Designing a minibinder against a bacterial MOSC domain-containing protein

The target was a bacterial MOSC domain-containing protein, or possibly a single domain of it, and the binder was a helical miniprotein of 72 residues.

Target sequence: MSKIIGLGIAKNSSQKIEEVSKAELIAGKGIIGDRHFHENNSVRSQITLIESENIDYYNNKFKTNYSYLDFRRNVVTKGIELNNLVGNKLSIGNIEIEGHDLCRPCKHLEETLNGKDIIKEFLRRGGLRCEILTSGTINLQDKITIL

Starting binder sequence: GLEDLTEQEIRDEAKEYYSIILQERLQEENASLLEEEFDDEEDFFEDMSDRAWEIIEENFDELLEEFKELNQ

Folding the sequences together gives this model.
């Protein structure tokens, strides 16, 4: 069963992602309290998702112990593959979102994590940038479904 | 050499190589914009990364051939 198992926000880029049990999403704008929330926001900057499996793979391969939110995406998923979902609509609980672009690995993230081969290992494992289509609340353990 | 790698592995190596170079170059070329046009440092780095990946994706055939020549 495909579900969300992590939720995080940060007020600004210098702050660590704070784990939350629920998040309020505003269509077209982002997550309330998150650094990328804006009144006139790009469809590629409103909410980001990453598969927990990609982080587990990295941790096992490199014998590291990163937490899921160290990768600074908002939503951590389990049981769904995100790479083929650009252009697809998804639901999280009762909220609809749409995939617009893959998250590409950033050199700065690699430096911040101080991890080996982060860029190479996340070329196709970096997650999905999404637009929020409907407003409402999502919660940890909400089902995520391809529409 | 590249002889022990699959085509997909070679493409991934090229993407890593150029992503690092282009992000660093764009960061240096646009360093003055950080304080003037970006809310914070991470937004700047993300924008430079996005620009780098756009260049890579738009020019990848040529970059891949250049990469292969460099690593014969």
């Amino acid at each position: 069963m495909s579900k969300i198992i992590g939720l995080g926000i940060a007020k600004n880029s210098s702050q660590k992602i704070e784990e939350v049990s629920k998040a309020e999403l505003i269509a077209g704008k982002g997550i309330i309290g998150d650094r990328h929330f804006h009144e006139n926001n790009s469809v590629r900057s409103q909410i980001t998702l990453i598969e927990s499996e990609n982080i587990d793979y990295y941790n096992n391969k490199f014998k590291t112990n990163y937490s899921y939110l160290d990768f600074r995406r908002n939503v951590v998923t389990k049981g769904i593959e995100l790479n083929n979902l650009v252009g697809n609509k998804l639901s999280i609980g009762n909220i609809e979102i749409e995939g617009h672009d893959l998250c590409r690995p950033c050199k700065h993230l690699e430096e911040t994590l101080n991890g080996k081969d982060i860029i190479k290992e996340f070329l196709r494992r970096g997650g999905l940038r999404c637009e929020i289509l409907t407003s409402g609340t999502i919660n940890l353990q909400d089902k995520i479904t391809i529409l | 050499g590249l002889e022990d790698l699959t085509e997909q592995e070679i493409r991934d190596e090229a993407k890593e190589y150029y992503s690092i170079i282009l992000q660093e170059r764009l960061q240096e070329e646009n360093a003055s914009l950080l304080e003037e046009e970006f809310d914070d440092e991470e937004d700047f780095f993300e924008d430079m990364s996005d620009r780098a990946w756009e260049i890579i994706e738009e020019n990848f055939d040529e970059l891949l051939e250049e990469f292969k020549e460099l690593n014969q």

The site was rich in basic residues. It centred on a target loop carrying Arg104, Pro105 and Cys106 and the helix that followed with Lys107 and His108. Ile119, Lys120, Leu123 and Arg124 lay on one side, and Ser13, His36, Arg72 and Arg129 on the other. All structures and outcomes described here are unverified predictions from a structural model. Each design was compared with the parent sequence, the best one up to that point, and every mutation was in the binder.

The first design was E16R+D40E. Glu16, in helix 1, lay against the target's Ile119 and Lys120, hydrogen bonded to the Lys120 backbone and sat near the like-charged Asp117. Asp40, in the loop between the helices, hydrogen bonded to the target's Ser13. Applied to this binder, the pair was predicted to be detrimental to binding. Arg16 gained a salt bridge to Asp117 but let go of Lys120, while Glu40 kept hold of Ser13. The new bridge may not have repaid the lost contact, though neither mutation was tested alone.

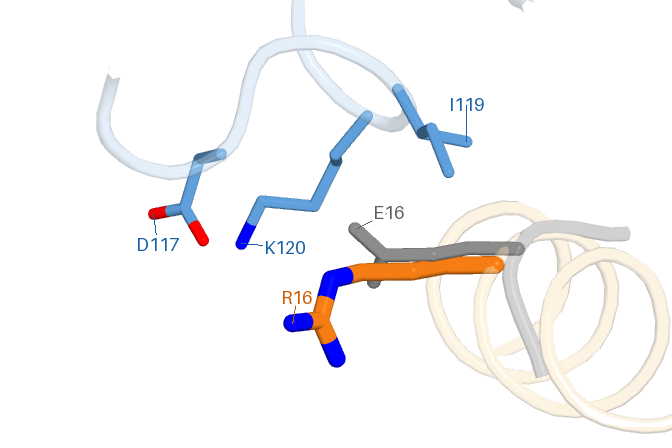
E16R beside Asp117, Ile119 and Lys120, with the old side chain gray, the new one orange and target residues blue. Each close-up shows one of several predicted models, with close polar atoms joined by dashes; the description keeps to bonds found in a majority of the models.

Q23I replaced a helix 1 glutamine that rested on the target's Lys107 and hydrogen bonded to its backbone. This mutation strongly disfavored binding in the model, and the binder could not be placed reliably. Isoleucine has no polar side-chain group, so losing that hydrogen bond was a plausible cause.

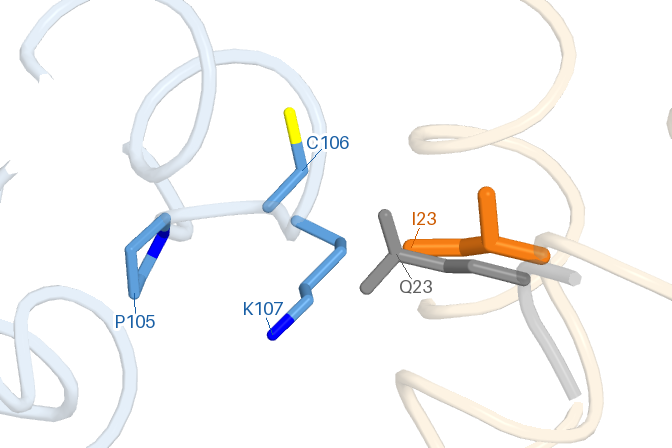
Q23I with the target's Pro105, Cys106 and Lys107.

E13D+E46K changed Glu13, which formed a salt bridge with the target's Lys120, and Glu46 in helix 2, which hydrogen bonded to the target's His36. Predicted affinity weakened greatly, and no dependable complex emerged. Aspartate might have been too short for the bridge, or lysine unwelcome on a basic surface, but the two effects could not be separated.

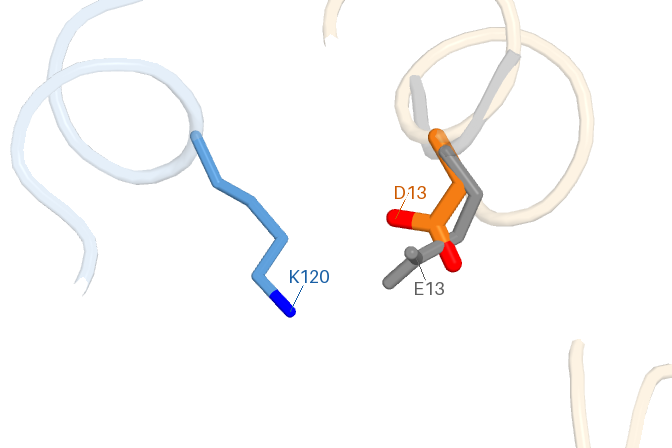
E13D near the target's Lys120, with the variant laid onto the earlier design's pose.

S49A removed the hydroxyl from a helix 2 serine that sat against the target's Cys106. The variant was predicted to bind better and became the parent sequence. Ala49 kept that contact, and the binder's Gln23 gained a hydrogen bond to the Pro105 backbone, although Glu46 lost its bond to His36. A small, nonpolar, helix-favoring residue probably suited this close approach.

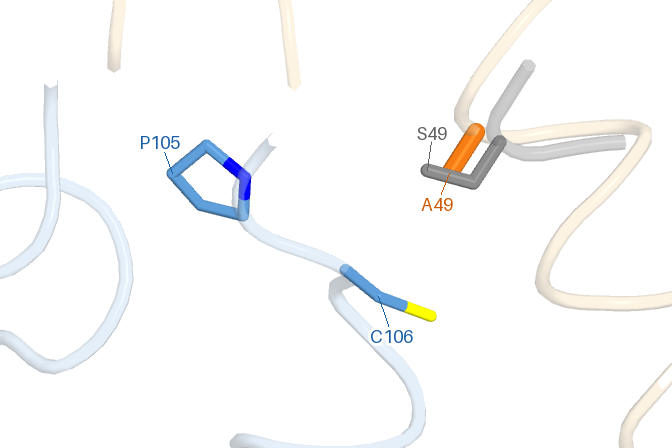
S49A with the target's Pro105 and Cys106.

Q23R changed the glutamine that now bonded to the backbone of both Pro105 and Lys107 on the target. The model suggested that it severely hindered recognition. Arg23 only grazed the target's Cys106, Lys107 and His108, and the binder's Glu42 lost a salt bridge to Arg35. The long cationic side chain apparently could not reproduce the amide's fit.

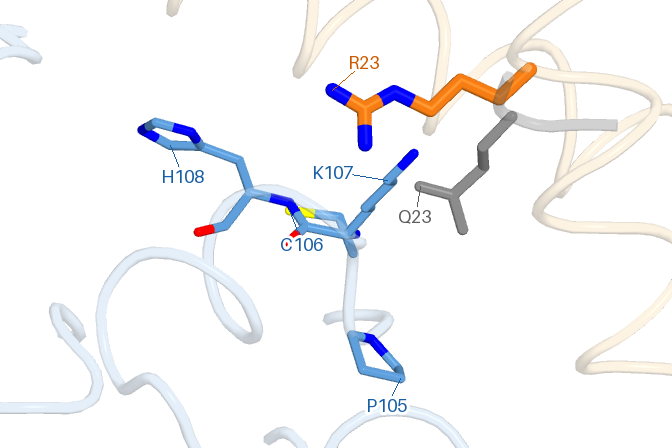
Q23R with the target's Pro105, Cys106, Lys107 and His108.

Q23N kept the amide that met those backbone groups but shortened its reach by one methylene. Binding dropped sharply, per the model. Asn23 made no lasting contact, and the binder's Glu24 and Trp53 came away from Lys107 and Pro105, respectively. Length seemed to matter as well as chemistry.

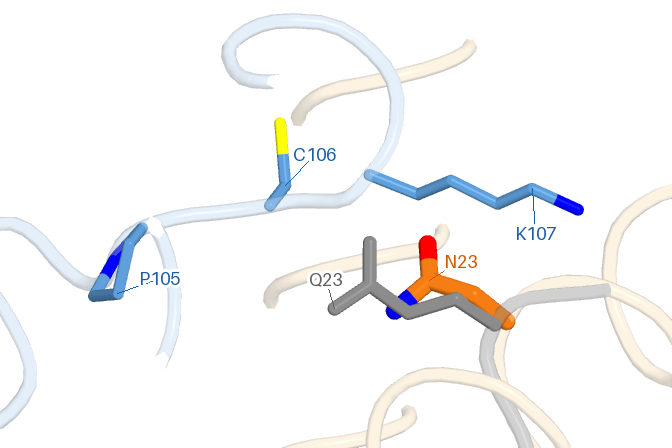
Q23N with the target's Pro105, Cys106 and Lys107.

E13R+Q23K put positive charges in place of the glutamate paired with the target's Lys120 and the glutamine bonded to Pro105 and Lys107. The combination was predicted to be highly detrimental, and the binder's position became uncertain. Repulsion from Lys120 was possible, but the other results at position 23 suggested that losing the glutamine could have been enough.

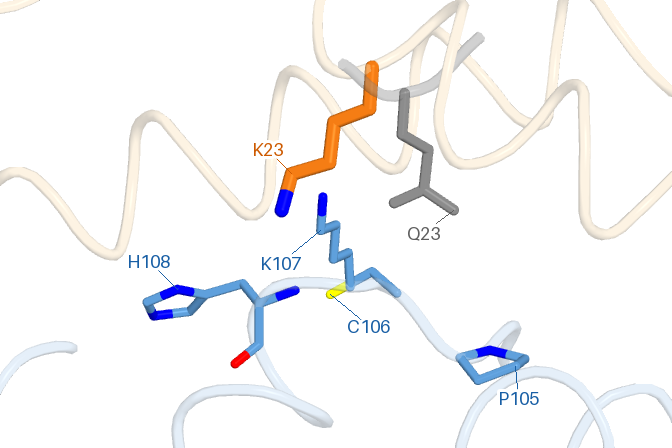
Q23K with the target's Pro105, Cys106, Lys107 and His108.

D12T+F45V altered Asp12 in helix 1, which touched the target's Leu123, and Phe45 in helix 2, which lay against the target's His108. Together they disfavored predicted binding. Thr12 contacted Lys120 and Leu123 and Val45 still reached His108, but the binder's Gln23 lost its bond to Pro105. Giving up either the acid or the aromatic ring could have been responsible.

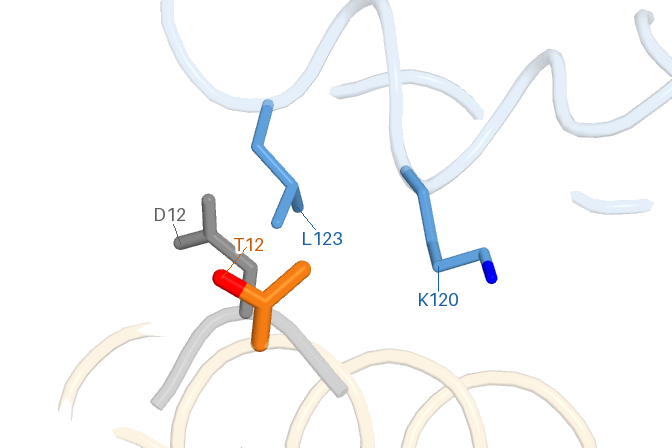
D12T with the target's Lys120 and Leu123.

K15R+A49L enlarged Lys15, which leaned on the target's Leu123, and Ala49, which faced the target's Cys106. Computed affinity weakened. Arg15 only brushed Leu123, while Leu49 spread over Arg104, Pro105 and Cys106, and the binder's bond from Gln23 to Pro105 disappeared. Leucine may have crowded the loop despite touching more of it, though the arginine could also have contributed.

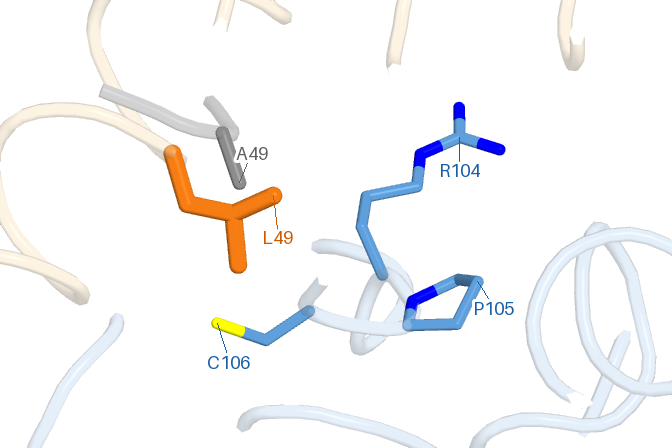
A49L with the target's Arg104, Pro105 and Cys106.

Q23L exchanged the amide bonded to the target's Pro105 and Lys107 for a hydrocarbon of similar size. The variant was predicted to bind worse. Leu23 merely skimmed Cys106, Lys107 and His108, and the binder's Glu24 lost its salt bridge to Lys107. Bulk apparently could not replace the hydrogen bonds. The contacts did not explain why leucine cost less than the earlier replacements.

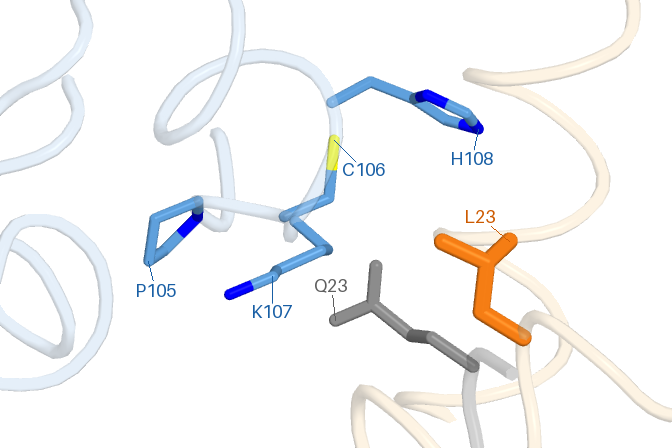
Q23L with the target's Pro105, Cys106, Lys107 and His108.

F45H swapped the phenyl ring resting on the target's His108 for an imidazole. The model suggested that this hindered recognition. His45 still met His108 and nothing else shifted, so the contacts offered no clear cause. A larger, less polar ring may simply have covered the histidine better.

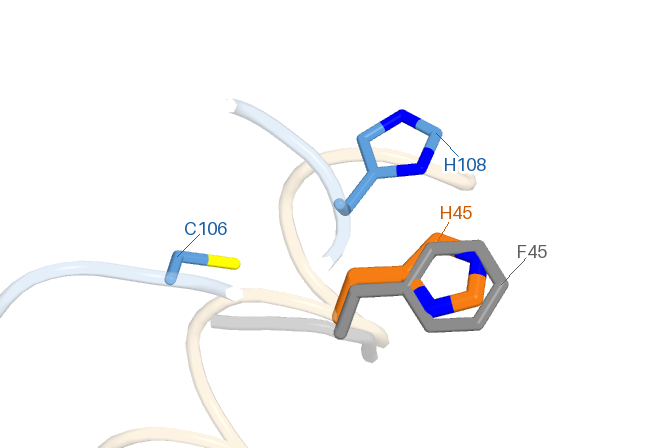
F45H with the target's Cys106 and His108.

Q23E kept the shape of the glutamine bonded to the target's Pro105 and Lys107 but made it an acid. Modelled binding fell steeply. Glu23 touched Cys106 and retained the bond to the Lys107 backbone, but not to Pro105. A carboxylate can accept from a backbone NH but cannot donate to a carbonyl, which suggested that glutamine served in both roles.

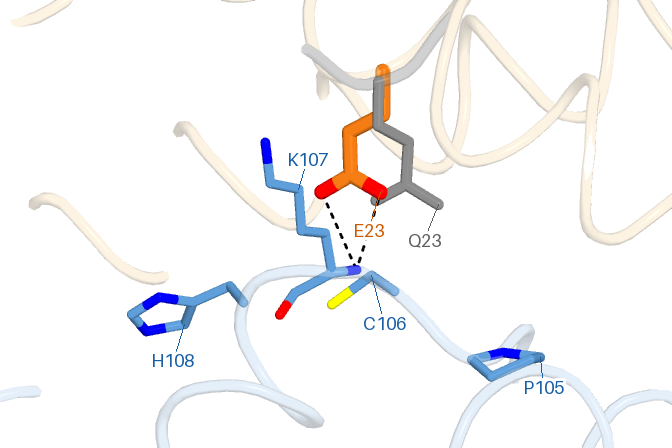
Q23E with the target's Pro105, Cys106, Lys107 and His108.

W53I replaced the helix 2 tryptophan that covered the target's Arg104, Pro105 and Leu123 and hydrogen bonded to the Pro105 backbone. It was predicted to be very damaging to binding, and the model found no trustworthy arrangement. Isoleucine lacks both the broad ring and the indole NH, and probably both mattered.

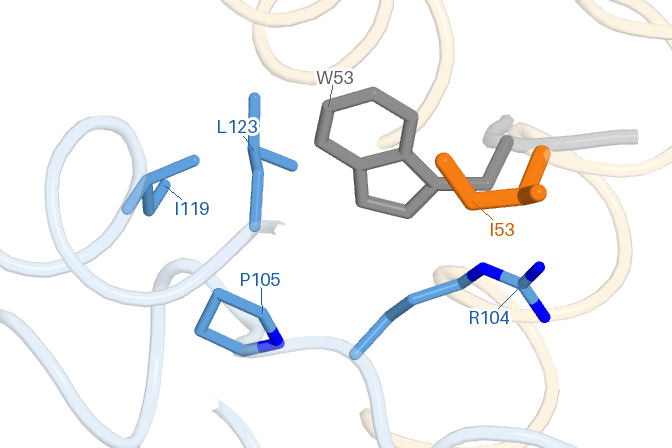
W53I with the target's Arg104, Pro105, Ile119 and Leu123.

S19G+E46Y changed two residues at the edge of contact, Ser19 near the target's Ile119 and Glu46 near its His36 and Cys106. The pair favored binding in the model and was carried forward. Gly19 made no stable contact, Tyr46 settled against His36 and Cys106, and the binder's Trp53 reached Ile119 as Ile20 left it. The ring's added surface or the room freed by glycine could have helped.

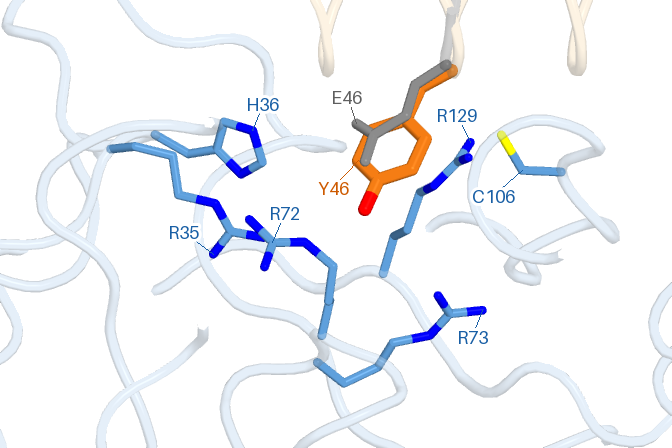
E46Y with the target's Arg35, His36, Arg72, Arg73, Cys106 and Arg129.

D40L+E41Q removed the charges from Asp40, which touched the target's Ser13, and Glu41, which hardly reached it. Predicted affinity stayed about the same, and the parent sequence was retained. Neither new residue held the target, but the binder's Phe38 and Asp39 picked up contacts along Asn12, Ser13 and Ser14. The loop appeared able to compensate.

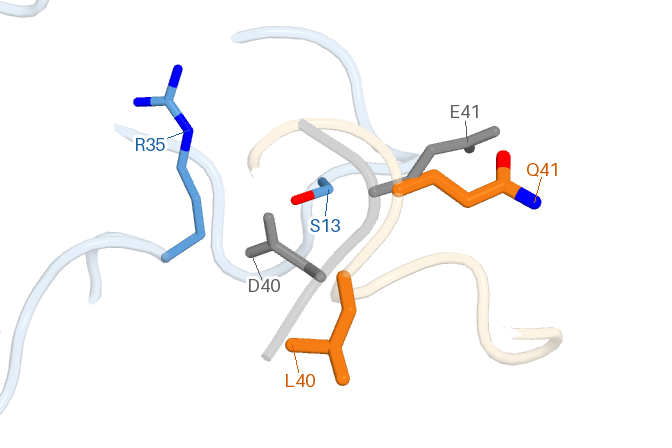
D40L+E41Q with the target's Ser13 and Arg35.

E16A+E54D changed Glu16, which touched the target's Ile119 and Lys120 but sat near its acidic Glu110 and Asp117, and Glu54 in helix 2, which had no regular partner. The variant was predicted to bind better and became the parent sequence. Ala16 kept contact with Lys120, and Asp54 formed a salt bridge with Arg104. Relief of repulsion and the new bridge were both plausible contributors.

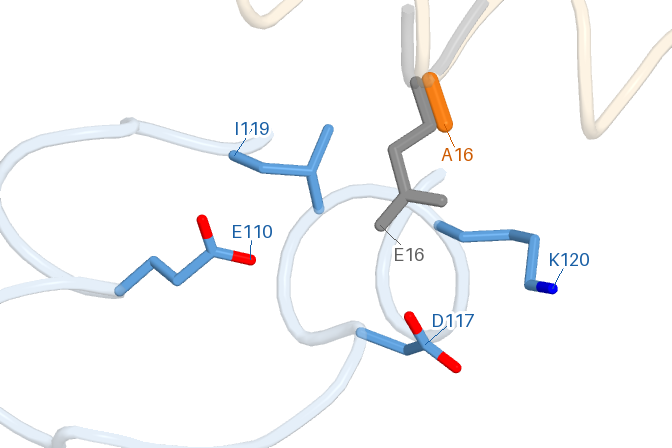
E16A with the target's Glu110, Asp117, Ile119 and Lys120.

Y46R replaced the ring lying against the target's His36 and Cys106. The model suggested little effect on recognition, so tyrosine stayed. Arg46 hydrogen bonded to the target's Ser45 and lay along the like-charged Arg129, while the binder's Asp50 lost a salt bridge to Arg44. Gains and losses seemed to cancel, so this position needed no ring and could tolerate a positive charge.

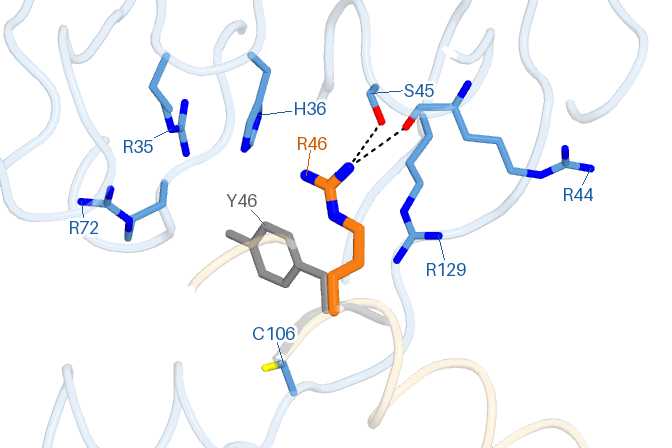
Y46R with the target's Arg35, His36, Arg44, Ser45, Arg72, Cys106 and Arg129.

K15V+Q23A shortened Lys15, which touched the target's Leu123 near the like-charged Arg124, and Gln23, which bonded to Pro105 and Lys107. Binding dropped heavily, per the model. Val15 still met Leu123, but Ala23 lost the target, and the binder's Ile20 and Ala49 parted from Lys107 and Cys106. Given the single mutations at position 23, the missing glutamine was the likelier cause.

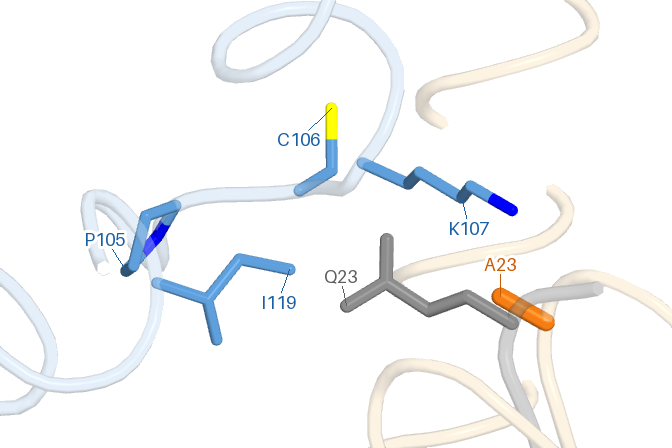
Q23A with the target's Pro105, Cys106, Lys107 and Ile119.

E42R+D54S removed two acids from helix 2. Glu42 formed salt bridges with the target's Arg35 and Arg72 and hydrogen bonded to its Ser13, while Asp54 paired with Arg104. The combination was predicted to be strongly detrimental. Arg42 still reached Ser13 but faced the positive Arg72, Ser54 had no partner, and the binder's Asp50 also lost Arg104. Poorer charge complementarity was the probable reason, with each mutation's share unknown.

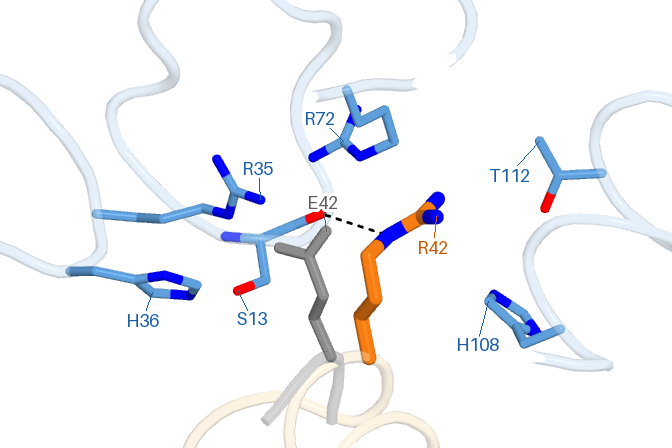
E42R with the target's Ser13, Arg35, His36, Arg72, His108 and Thr112.

The best design carried E16A+S19G+E46Y+S49A+E54D. It was predicted to bind far better than the starting design, and its interface was modelled with confidence.

Final binder sequence: GLEDLTEQEIRDEAKAYYGIILQERLQEENASLLEEEFDDEEDFFYDMADRAWDIIEENFDELLEEFKELNQ

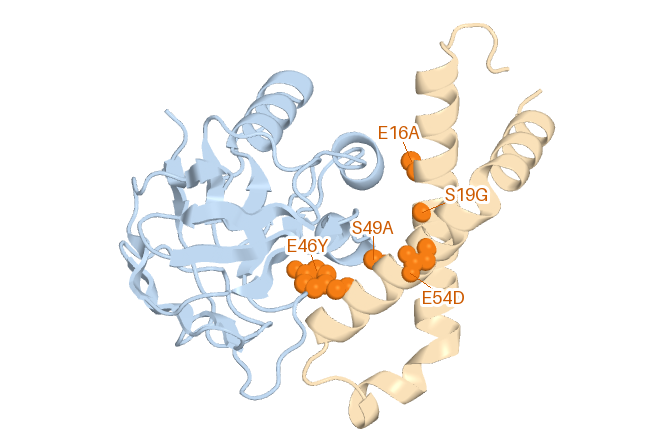
The final complex, with the target pale blue, the binder pale orange and side chains that differ from the start as orange spheres.

The predictions favored a binder anchored on the target's Pro105 to Lys107 segment. Position 23 needed glutamine, apparently for its reach and its ability to both donate and accept hydrogen bonds, and every design that replaced it fared worse. Trp53 supplied a broad ring and a bond to the Pro105 backbone. Alanine was preferred to serine at position 49, against Cys106, and phenylalanine to histidine at position 45, against His108.

Around that core, the predictions favored acids facing the target's basic residues: binder Asp12 at Arg124, Glu13 at Lys120, Glu24 at Lys107, Glu42 at Arg35 and Arg72, and Asp50, Asp54 and Glu57 around Arg104. This support came from contacts and paired mutations, as did the preference for a small neutral residue at position 16, near the target's Glu110 and Asp117. Positions 40, 41 and 46 appeared more permissive. The changes to avoid were replacing Gln23, shrinking Trp53 or Phe45 and, less certainly, adding bulk at position 49 or reversing the charge at position 13 or 42.